The target was a small CPxCG-related zinc finger protein from Halobacteriales.

Target sequence: MDCATCGGDTLLVSAPDLGAYLPGEPETVSVCRSCLSVAPAETEPTDDRTAVAALSTGLPDDPDTALALALFVTLCESLALYRSEIEVLVERIERAGVDPLSALDYLQEDPALDLALDVERRRHQLVQLLD

Starting nanobody (VHH), numbered sequentially along the chain: QVQLVESGGGSVQAGGSLRLSCAASGVTLSTYITGWFRQAPGKQREFVAAIGFSLGRAYYADSVKGRFTITRDNAKNTMYLQMDSLKPEDTAVYYCNAKSGYTKGEYENYWGQGTQVTVSS

Predicted structure:
């Protein structure tokens, strides 16, 4: 399944706990190997969730937190639209012991990734929005 | 050498207040995700409150919202938990915690030794 954002290859993983943040409350999501875009998927999962955590050293080893962070990156493209979802994800990520802004910096610098997100601009906007 | 030292615990009647302190050395708390956890006898350690560093937001367990307030004094490198309207169910050993907020290989997770809080009816 190709990523709708960048055309890259995707992982298909089970993520029922993320359904509240996505249209249709999916049990399976796609995660792009290149840009980390998370989208609903209608097919059965074909990949272990640990494969998401392995996409970058900027992602935590815990698969649940890695998925939450990938979704955070995805929703940050539309900050005004997803403010409340981003606030919930930020709390979830920070309570798991990960600083979201530091993680964005690591992901931006990882040569294995090509994020669609403009991390420098969004970092500034996130600080203002969530202040 | 990293140390987190709690103080301010003690015994109090239900409805009373206590203020816990966590003084840190060997780390700068303003660059860590910091918080409080508690453990009652025979129970698992549970989350109480946390404050992030880059966004500076505070978070609370549902059971303590509106009664507890977490703050951090960066100049004193000290974190506080103001506990008001205390209930017997708040009786526990309270631990301060600091996590580096980073991923693989550089993950730091420090705990204090704990301070006892006892709330009697």
């Amino acid at each position: 399944m190709d990523c709708a954002t960048c055309g890259g290859d995707t992982l298909l993983v089970s993520a029922p706990d993320l359904g509240a943040y996505l249209p249709g409350e999916p049990e399976t999501v796609s995660v792009c190997r290149s840009c980390l875009s998370v989208a609903p998927a209608e097919t059965e999962p074909t990949d272990d969730r640990t494969a998401v955590a392995a996409l970058s050293t900027g992602l935590p080893d815990d698969p649940d937190t890695a998925l939450a962070l990938a979704l955070f990156v995805t929703l940050c493209e539309s900050l005004a639209l997803y403010r409340s979802e981003i606030e919930v994800l930020v709390e979830r990520i920070e309570r798991a012991g990960v600083d979201p802004l530091s993680a964005l910096d690591y992901l931006q610098e990882d040569p294995a990734l090509d994020l669609a997100l403009d991390v420098e601009r969004r970092r500034h906007q996130l600080v203002q929005l969530l202040d | 050498q990293v140390q987190l030292v709690e103080s301010g615990g003690g015994s109090v009647q239900a409805g009373g207040s206590l203020r816990l302190s966590c003084a840190a050395s060997g780390v700068t708390l303003s660059t860590y995700i910091t918080g409080w956890f508690r453990q009652a006898p025979g129970k698992q350690r549970e989350f109480v409150a946390a404050i992030g560093f880059s966004l500076g937001r505070a978070y609370y367990a549902d059971s303590v919202k509106g009664r507890f307030t977490i703050t951090r004094d960066n100049a004193k490198n000290t974190m506080y938990l103001q506990m008001d309207s205390l209930k017997p169910e708040d009786t526990a050993v309270y631990y301060c915690n600091a996590k580096s907020g980073y991923t693989k290989g550089e993950y730091e997770n420090y705990w204090g030794q704990g301070t006892q809080v006892t709330v009697s009816s």

All structures were modeled, and every effect on binding is a prediction drawn from them rather than a measurement.

With G52→P in CDR2, the binder was predicted to grip the target far more loosely than the starting design did. The glycine had only grazed target E94, and the mutant could not be placed on the target with confidence. Proline restricts the backbone and may have been incompatible with the shape of this loop.

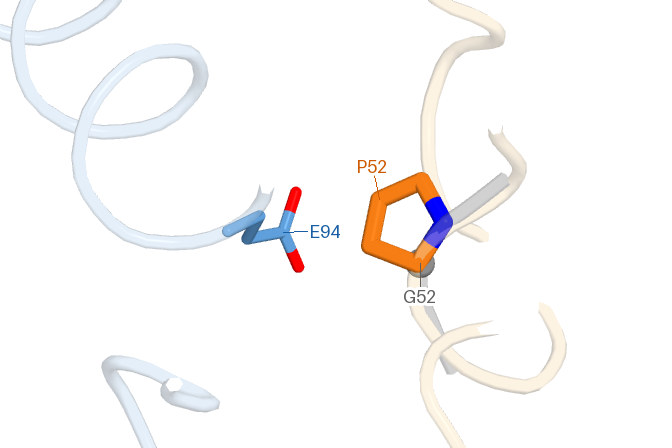
G52→P laid onto the earlier pose near target E94, with the old side chain in gray, the new one in orange and target residues in blue. In every panel, a dashed line is a polar contact in that particular model; the text counts only contacts that most of the models share.

For G52→M, the computed change in binding was a decrease. Methionine packed against target E94, and binder F53 and Y59 picked up contacts. However, binder F47 lost target R95 and binder L55 lost target V90, suggesting that the added bulk displaced existing packing.

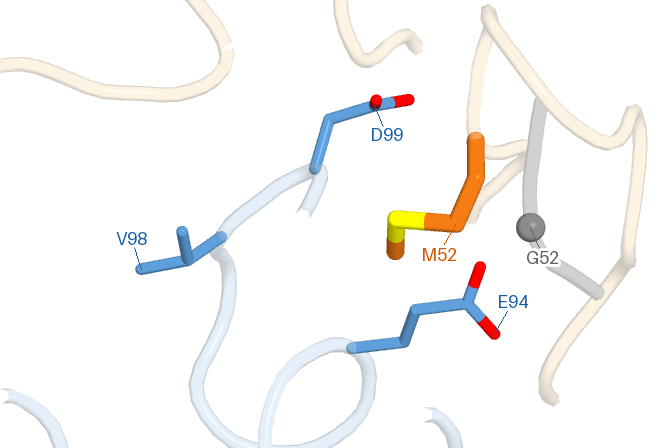
G52→M with target E94, V98 and D99.

The T31→N + F53→Y + L55→F + Y107→A mutant showed poorer predicted binding. Binder Y53 kept its packing on target D99 and added a backbone hydrogen bond to target E94. Binder F55 extended the leucine's contacts with target V90, L101 and V127 to L126 and L130. Binder position 31 made no steady contact either way, and A107 gave up a faint touch on target A96 and G97. These contacts did not explain the decline, and no single mutation could be blamed.

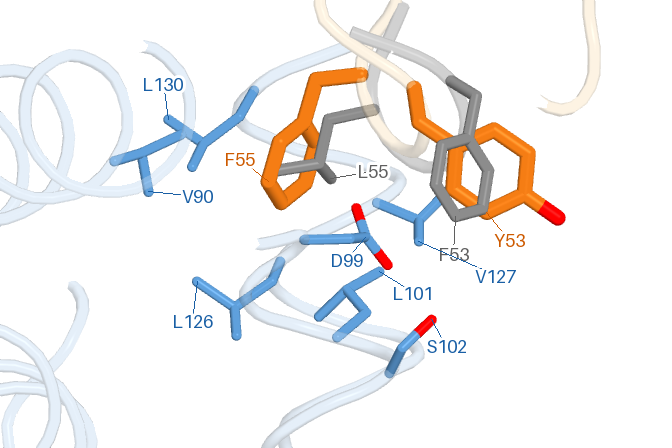
L55→F and F53→Y with target V90, D99, L101, L126, V127 and L130.

Following I33→R + F53→T + R57→S + T103→H, the target was expected to be bound far worse than by the starting design. No reliable pose emerged. Binder I33 had packed on target E94 and G97 to D99, F53 on target D99, and T103 on target G58 to P60. Binder R57 had formed a salt bridge with target E87 and a hydrogen bond to the backbone of target L130. Altering so many anchors together probably overwhelmed the interface.

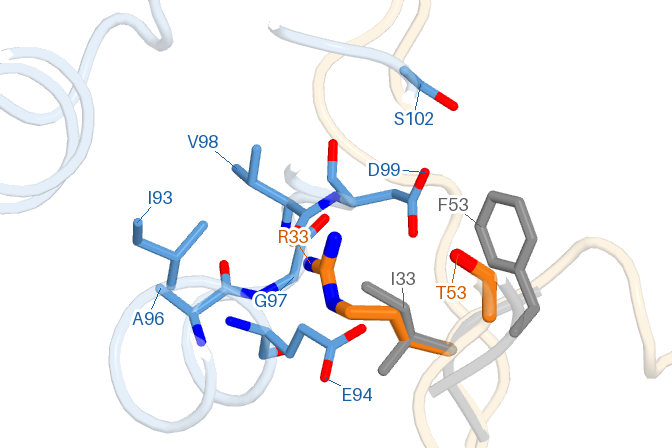
I33→R and F53→T laid onto the earlier pose near target E94, G97, V98 and D99.

On the prediction for I33→V + L55→R + R57→Q + T103→A, binding became weaker. The shorter binder V33 no longer reached target V98 or D99. Binder R55 traded hydrophobic packing for a hydrogen bond to the backbone of target L130, Q57 made no steady contact, and A103 only brushed target T57. The pose shifted, and binder G101 lost its backbone hydrogen bond to target D99. The combined loss of packing and the salt bridge was a plausible cause.

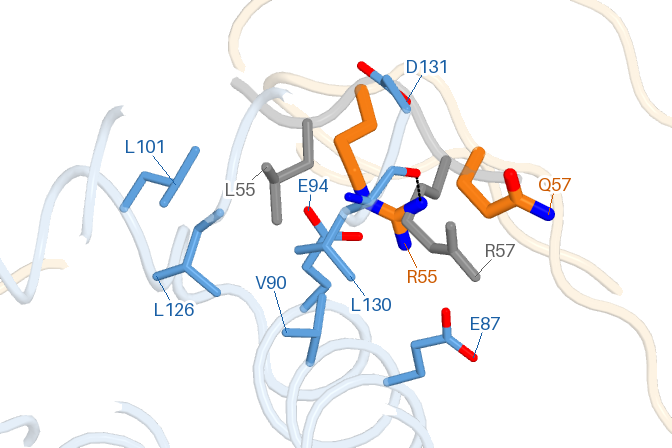
L55→R and R57→Q with target E87, V90, L101, L126 and L130.

Taken on its own, G52→V appeared to disfavor binding in the model. Valine packed on target E94 and D99, and binder R57 gained a salt bridge with target E94. As with methionine, though, the binder's contacts from F47 to target R95 and from L55 to target V90 disappeared. Binder T103 also left target P60, and binder K65 approached the like-charged target R95. Proline, methionine and valine had all fared worse, suggesting that this position needed glycine's small size or backbone freedom.

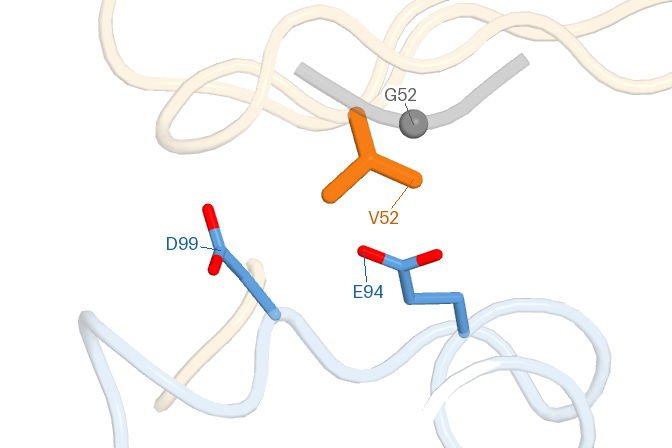
G52→V with target E94 and D99.

Once I33→F was made in CDR1, the binder was predicted to hold the target more loosely than the starting design did. Isoleucine had rested on target E94 and the loop from G97 to D99, whereas phenylalanine met only the helical E94 and R95. Binder F53 gained contacts, but binder G101 lost its backbone hydrogen bond to target D99, and packing on target V90 and P60 was lost. The ring seemed to fit this spot less well than the compact, branched side chain.

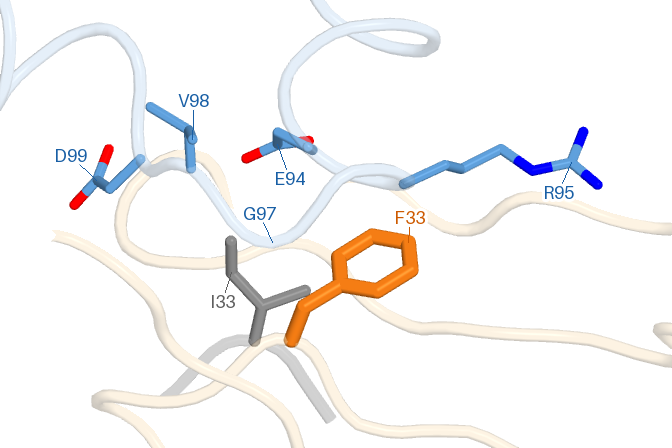
I33→F with target E94, R95, G97, V98 and D99.

For Y59→H in CDR2, the computed change in binding was an increase. Histidine preserved the tyrosine's packing on target E91 and hydrogen bond to target E94, while packing on target R95 instead of E94. A smaller polar ring may have suited this charged helix face better, although binder K104 lost a hydrogen bond to the backbone of target A53. This mutant became the best design so far, and H59 was carried forward.

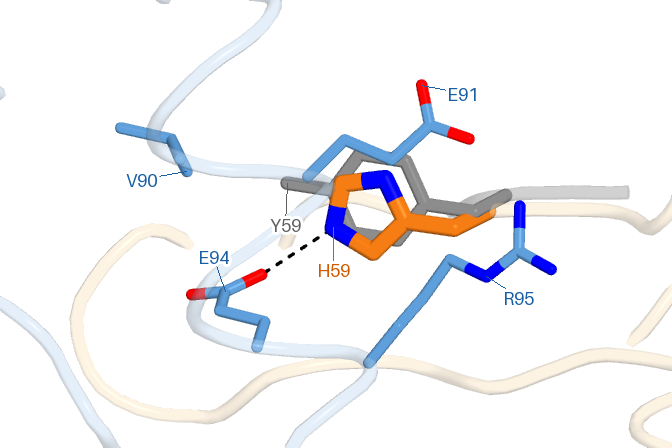
Y59→H with target V90, E91, E94 and R95.

The S54→Y mutant showed much poorer predicted binding than the best design so far. In CDR2, serine had hydrogen-bonded to target D99 through both backbone and side chain while packing on target L101. Tyrosine yielded no dependable pose, probably because its hydroxyl sits at the end of a bulky ring and could not reproduce that close fit.

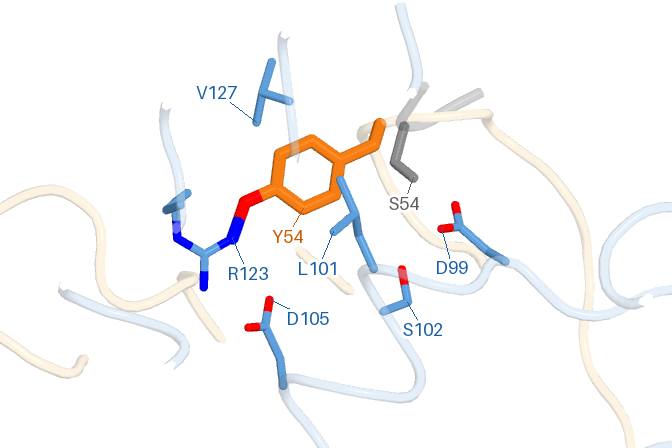
S54→Y with target D99, L101, S102, D105, R123 and V127.

Following H59→S, the target was expected to be bound worse than by the best design so far. Serine still touched target E91 but lost the hydrogen bond to E94 and the packing on R95, while binder I33 gained contact with target E94. Smallness alone therefore seemed insufficient here, as the side chain also had to reach across the helix face.

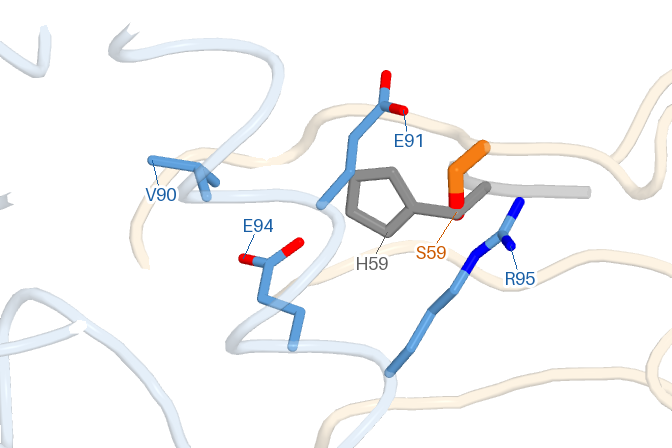
H59→S with target V90, E91, E94 and R95.

On the prediction for Y107→Q in CDR3, binding was essentially no different. Tyrosine had only skimmed target G97 and glutamine made no steady contact, so the position seemed to contribute little in this design. The mutation was not retained.

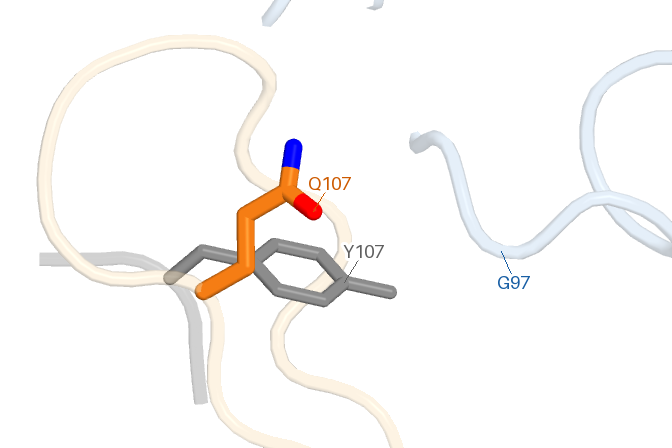
Y107→Q with target G97.

Taken as a set, F53→N + S54→Y + R57→H + H59→Y appeared to disfavor binding strongly in the model. No pose could be assigned with confidence. The replaced CDR2 residues had contacted target E91, E94, R95, D99, L101 and the backbone of L130. S54→Y alone had already caused a large predicted loss and could have sufficed here, so little could be inferred about the others.

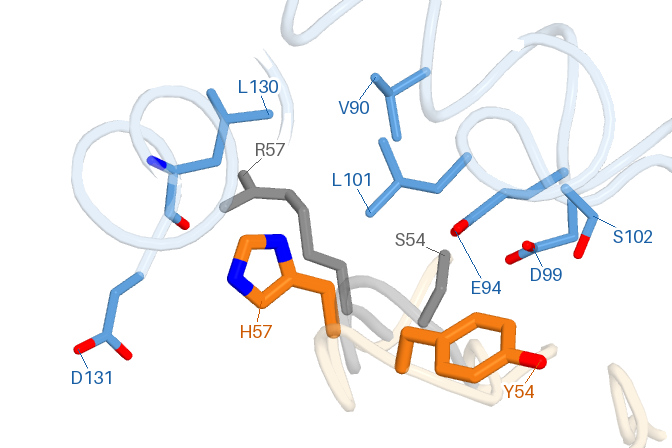
S54→Y and R57→H laid onto the earlier pose near target E94, D99, L101 and L130.

Once Y102→T was made in CDR3, the binder was predicted to grip the target more tightly than the best design so far did. Tyrosine had packed against the helical Y106 of the target, whereas threonine hydrogen-bonded to it. Binder Y107 also settled onto target G97. The shorter polar side chain may have let the loop sit more snugly. T102 joined H59 in the new best design so far.

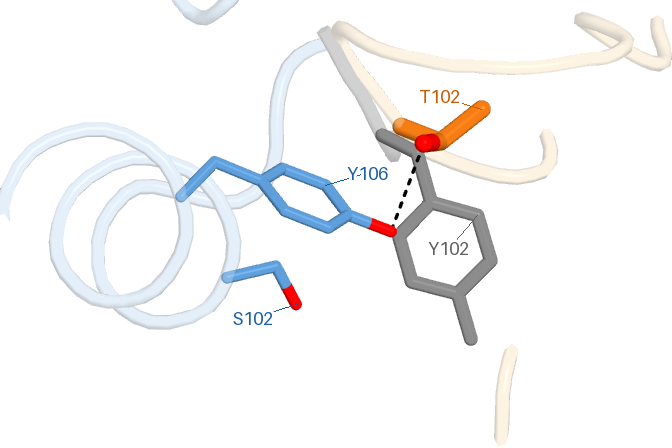
Y102→T with target S102 and Y106.

For R57→W in CDR2, the computed change in binding was a large decrease. Tryptophan packed on target E87, V90, L129 and L130, but lost arginine's salt bridge with E87 and hydrogen bond to the L130 backbone. Farther away, binder I33 slipped off target G97 and V98, and binder G101 lost its backbone hydrogen bond to target D99. Broader packing apparently could not replace these polar anchors.

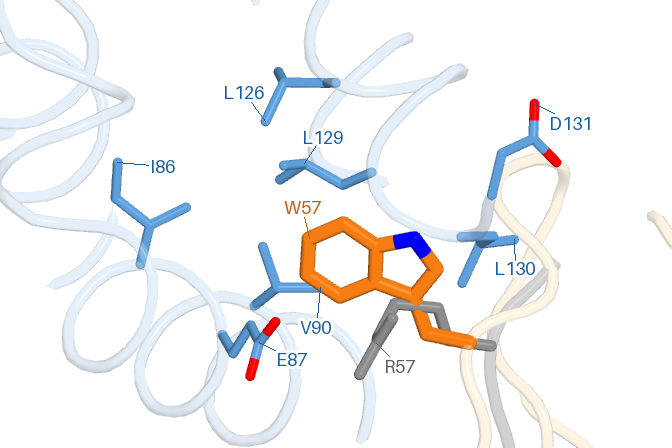
R57→W with target E87, V90, L126, L129 and L130.

The L55→F + A58→T + T103→L + N109→D mutant showed better predicted binding than the best design so far. Binder F55 kept target V90, L101, L126 and V127 and added P100 and L130, covering more of this hydrophobic patch. Binder L103 gave up a hydrogen bond to the target G58 backbone and packed on target L59, P60 and Y106. Binder positions 58 and 109 made no steady contact before or after. Binder K104 gained a salt bridge with target E109, while binder T102 lost its hydrogen bond to target Y106 and binder H59 lost a contact with target V90. Improved hydrophobic packing was a plausible explanation, but no mutation was isolated, and L55→F had also appeared in a mutant predicted to bind worse. All four were carried forward.

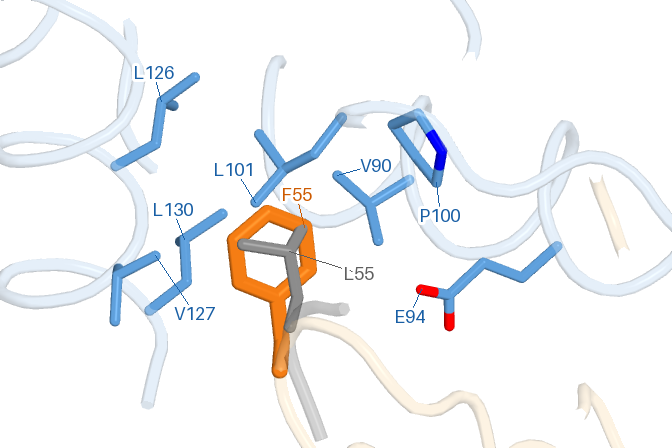
L55→F with target V90, P100, L101, L126, V127 and L130.

Following G101→L in CDR3, the target was expected to be bound far worse than by the best design so far. Glycine had formed a backbone-to-backbone hydrogen bond with target D99, whereas leucine packed on target A103 and Y106. Binder L103 lost target L59, P60 and Y106, and binder Y107 moved onto target G58. The added side chain probably forced the loop out of its close fit.

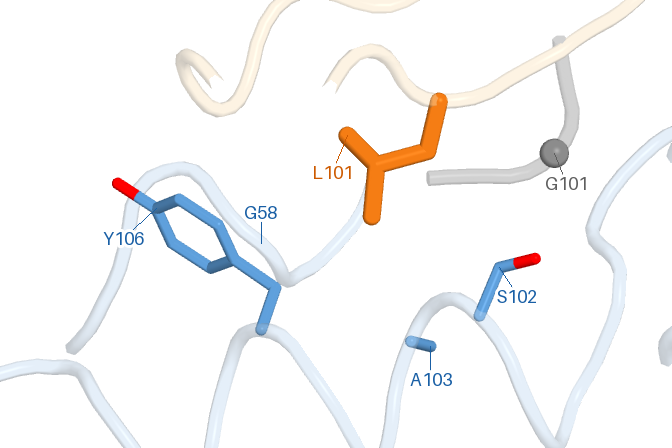
G101→L, with the old binder laid onto the new pose, near target G58, S102, A103 and Y106.

The best design overall carried L55→F + A58→T + Y59→H + Y102→T + T103→L + N109→D. It had a confidently modeled interface and was predicted to bind far better than the starting design.

Final sequence: QVQLVESGGGSVQAGGSLRLSCAASGVTLSTYITGWFRQAPGKQREFVAAIGFSFGRTHYADSVKGRFTITRDNAKNTMYLQMDSLKPEDTAVYYCNAKSGTLKGEYEDYWGQGTQVTVSS

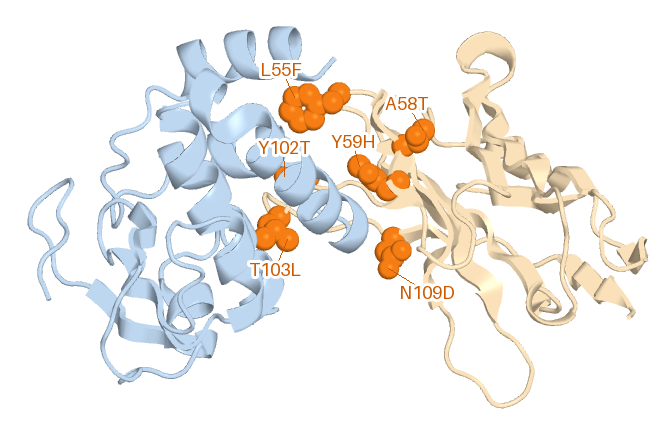
The whole final complex, with the target in pale blue, the binder in pale orange and side chains that differ from the start as orange spheres.

The predictions favored a close fit around the target loop from G97 to D99, with isoleucine at binder position 33, a small hydrogen-bonding serine at 54, and glycines at 52 and 101. Binder F53 packed on target D99, and framework F47 on target R95. On the target's charged helix, they favored arginine at binder 57 to pair with E87 while also reaching the L130 backbone, and histidine at binder 59 to span E91, E94 and R95. Threonine was preferred to tyrosine at binder 102, beside target Y106. Hydrophobic side chains at binder 55 and 103 appeared to suit the target patches around V90, L101 and V127 and around L59, P60 and Y106, although F55 and L103 were supported only in combination.

The predictions argued against replacing either glycine, placing aromatic rings at binder 33 or 54, shortening binder 59 to serine, or exchanging the charge at binder 57 for bulk. New contacts generally did not pay when they came at the expense of the binder's backbone hydrogen bond from G101 to target D99 or its salt bridge with target E87.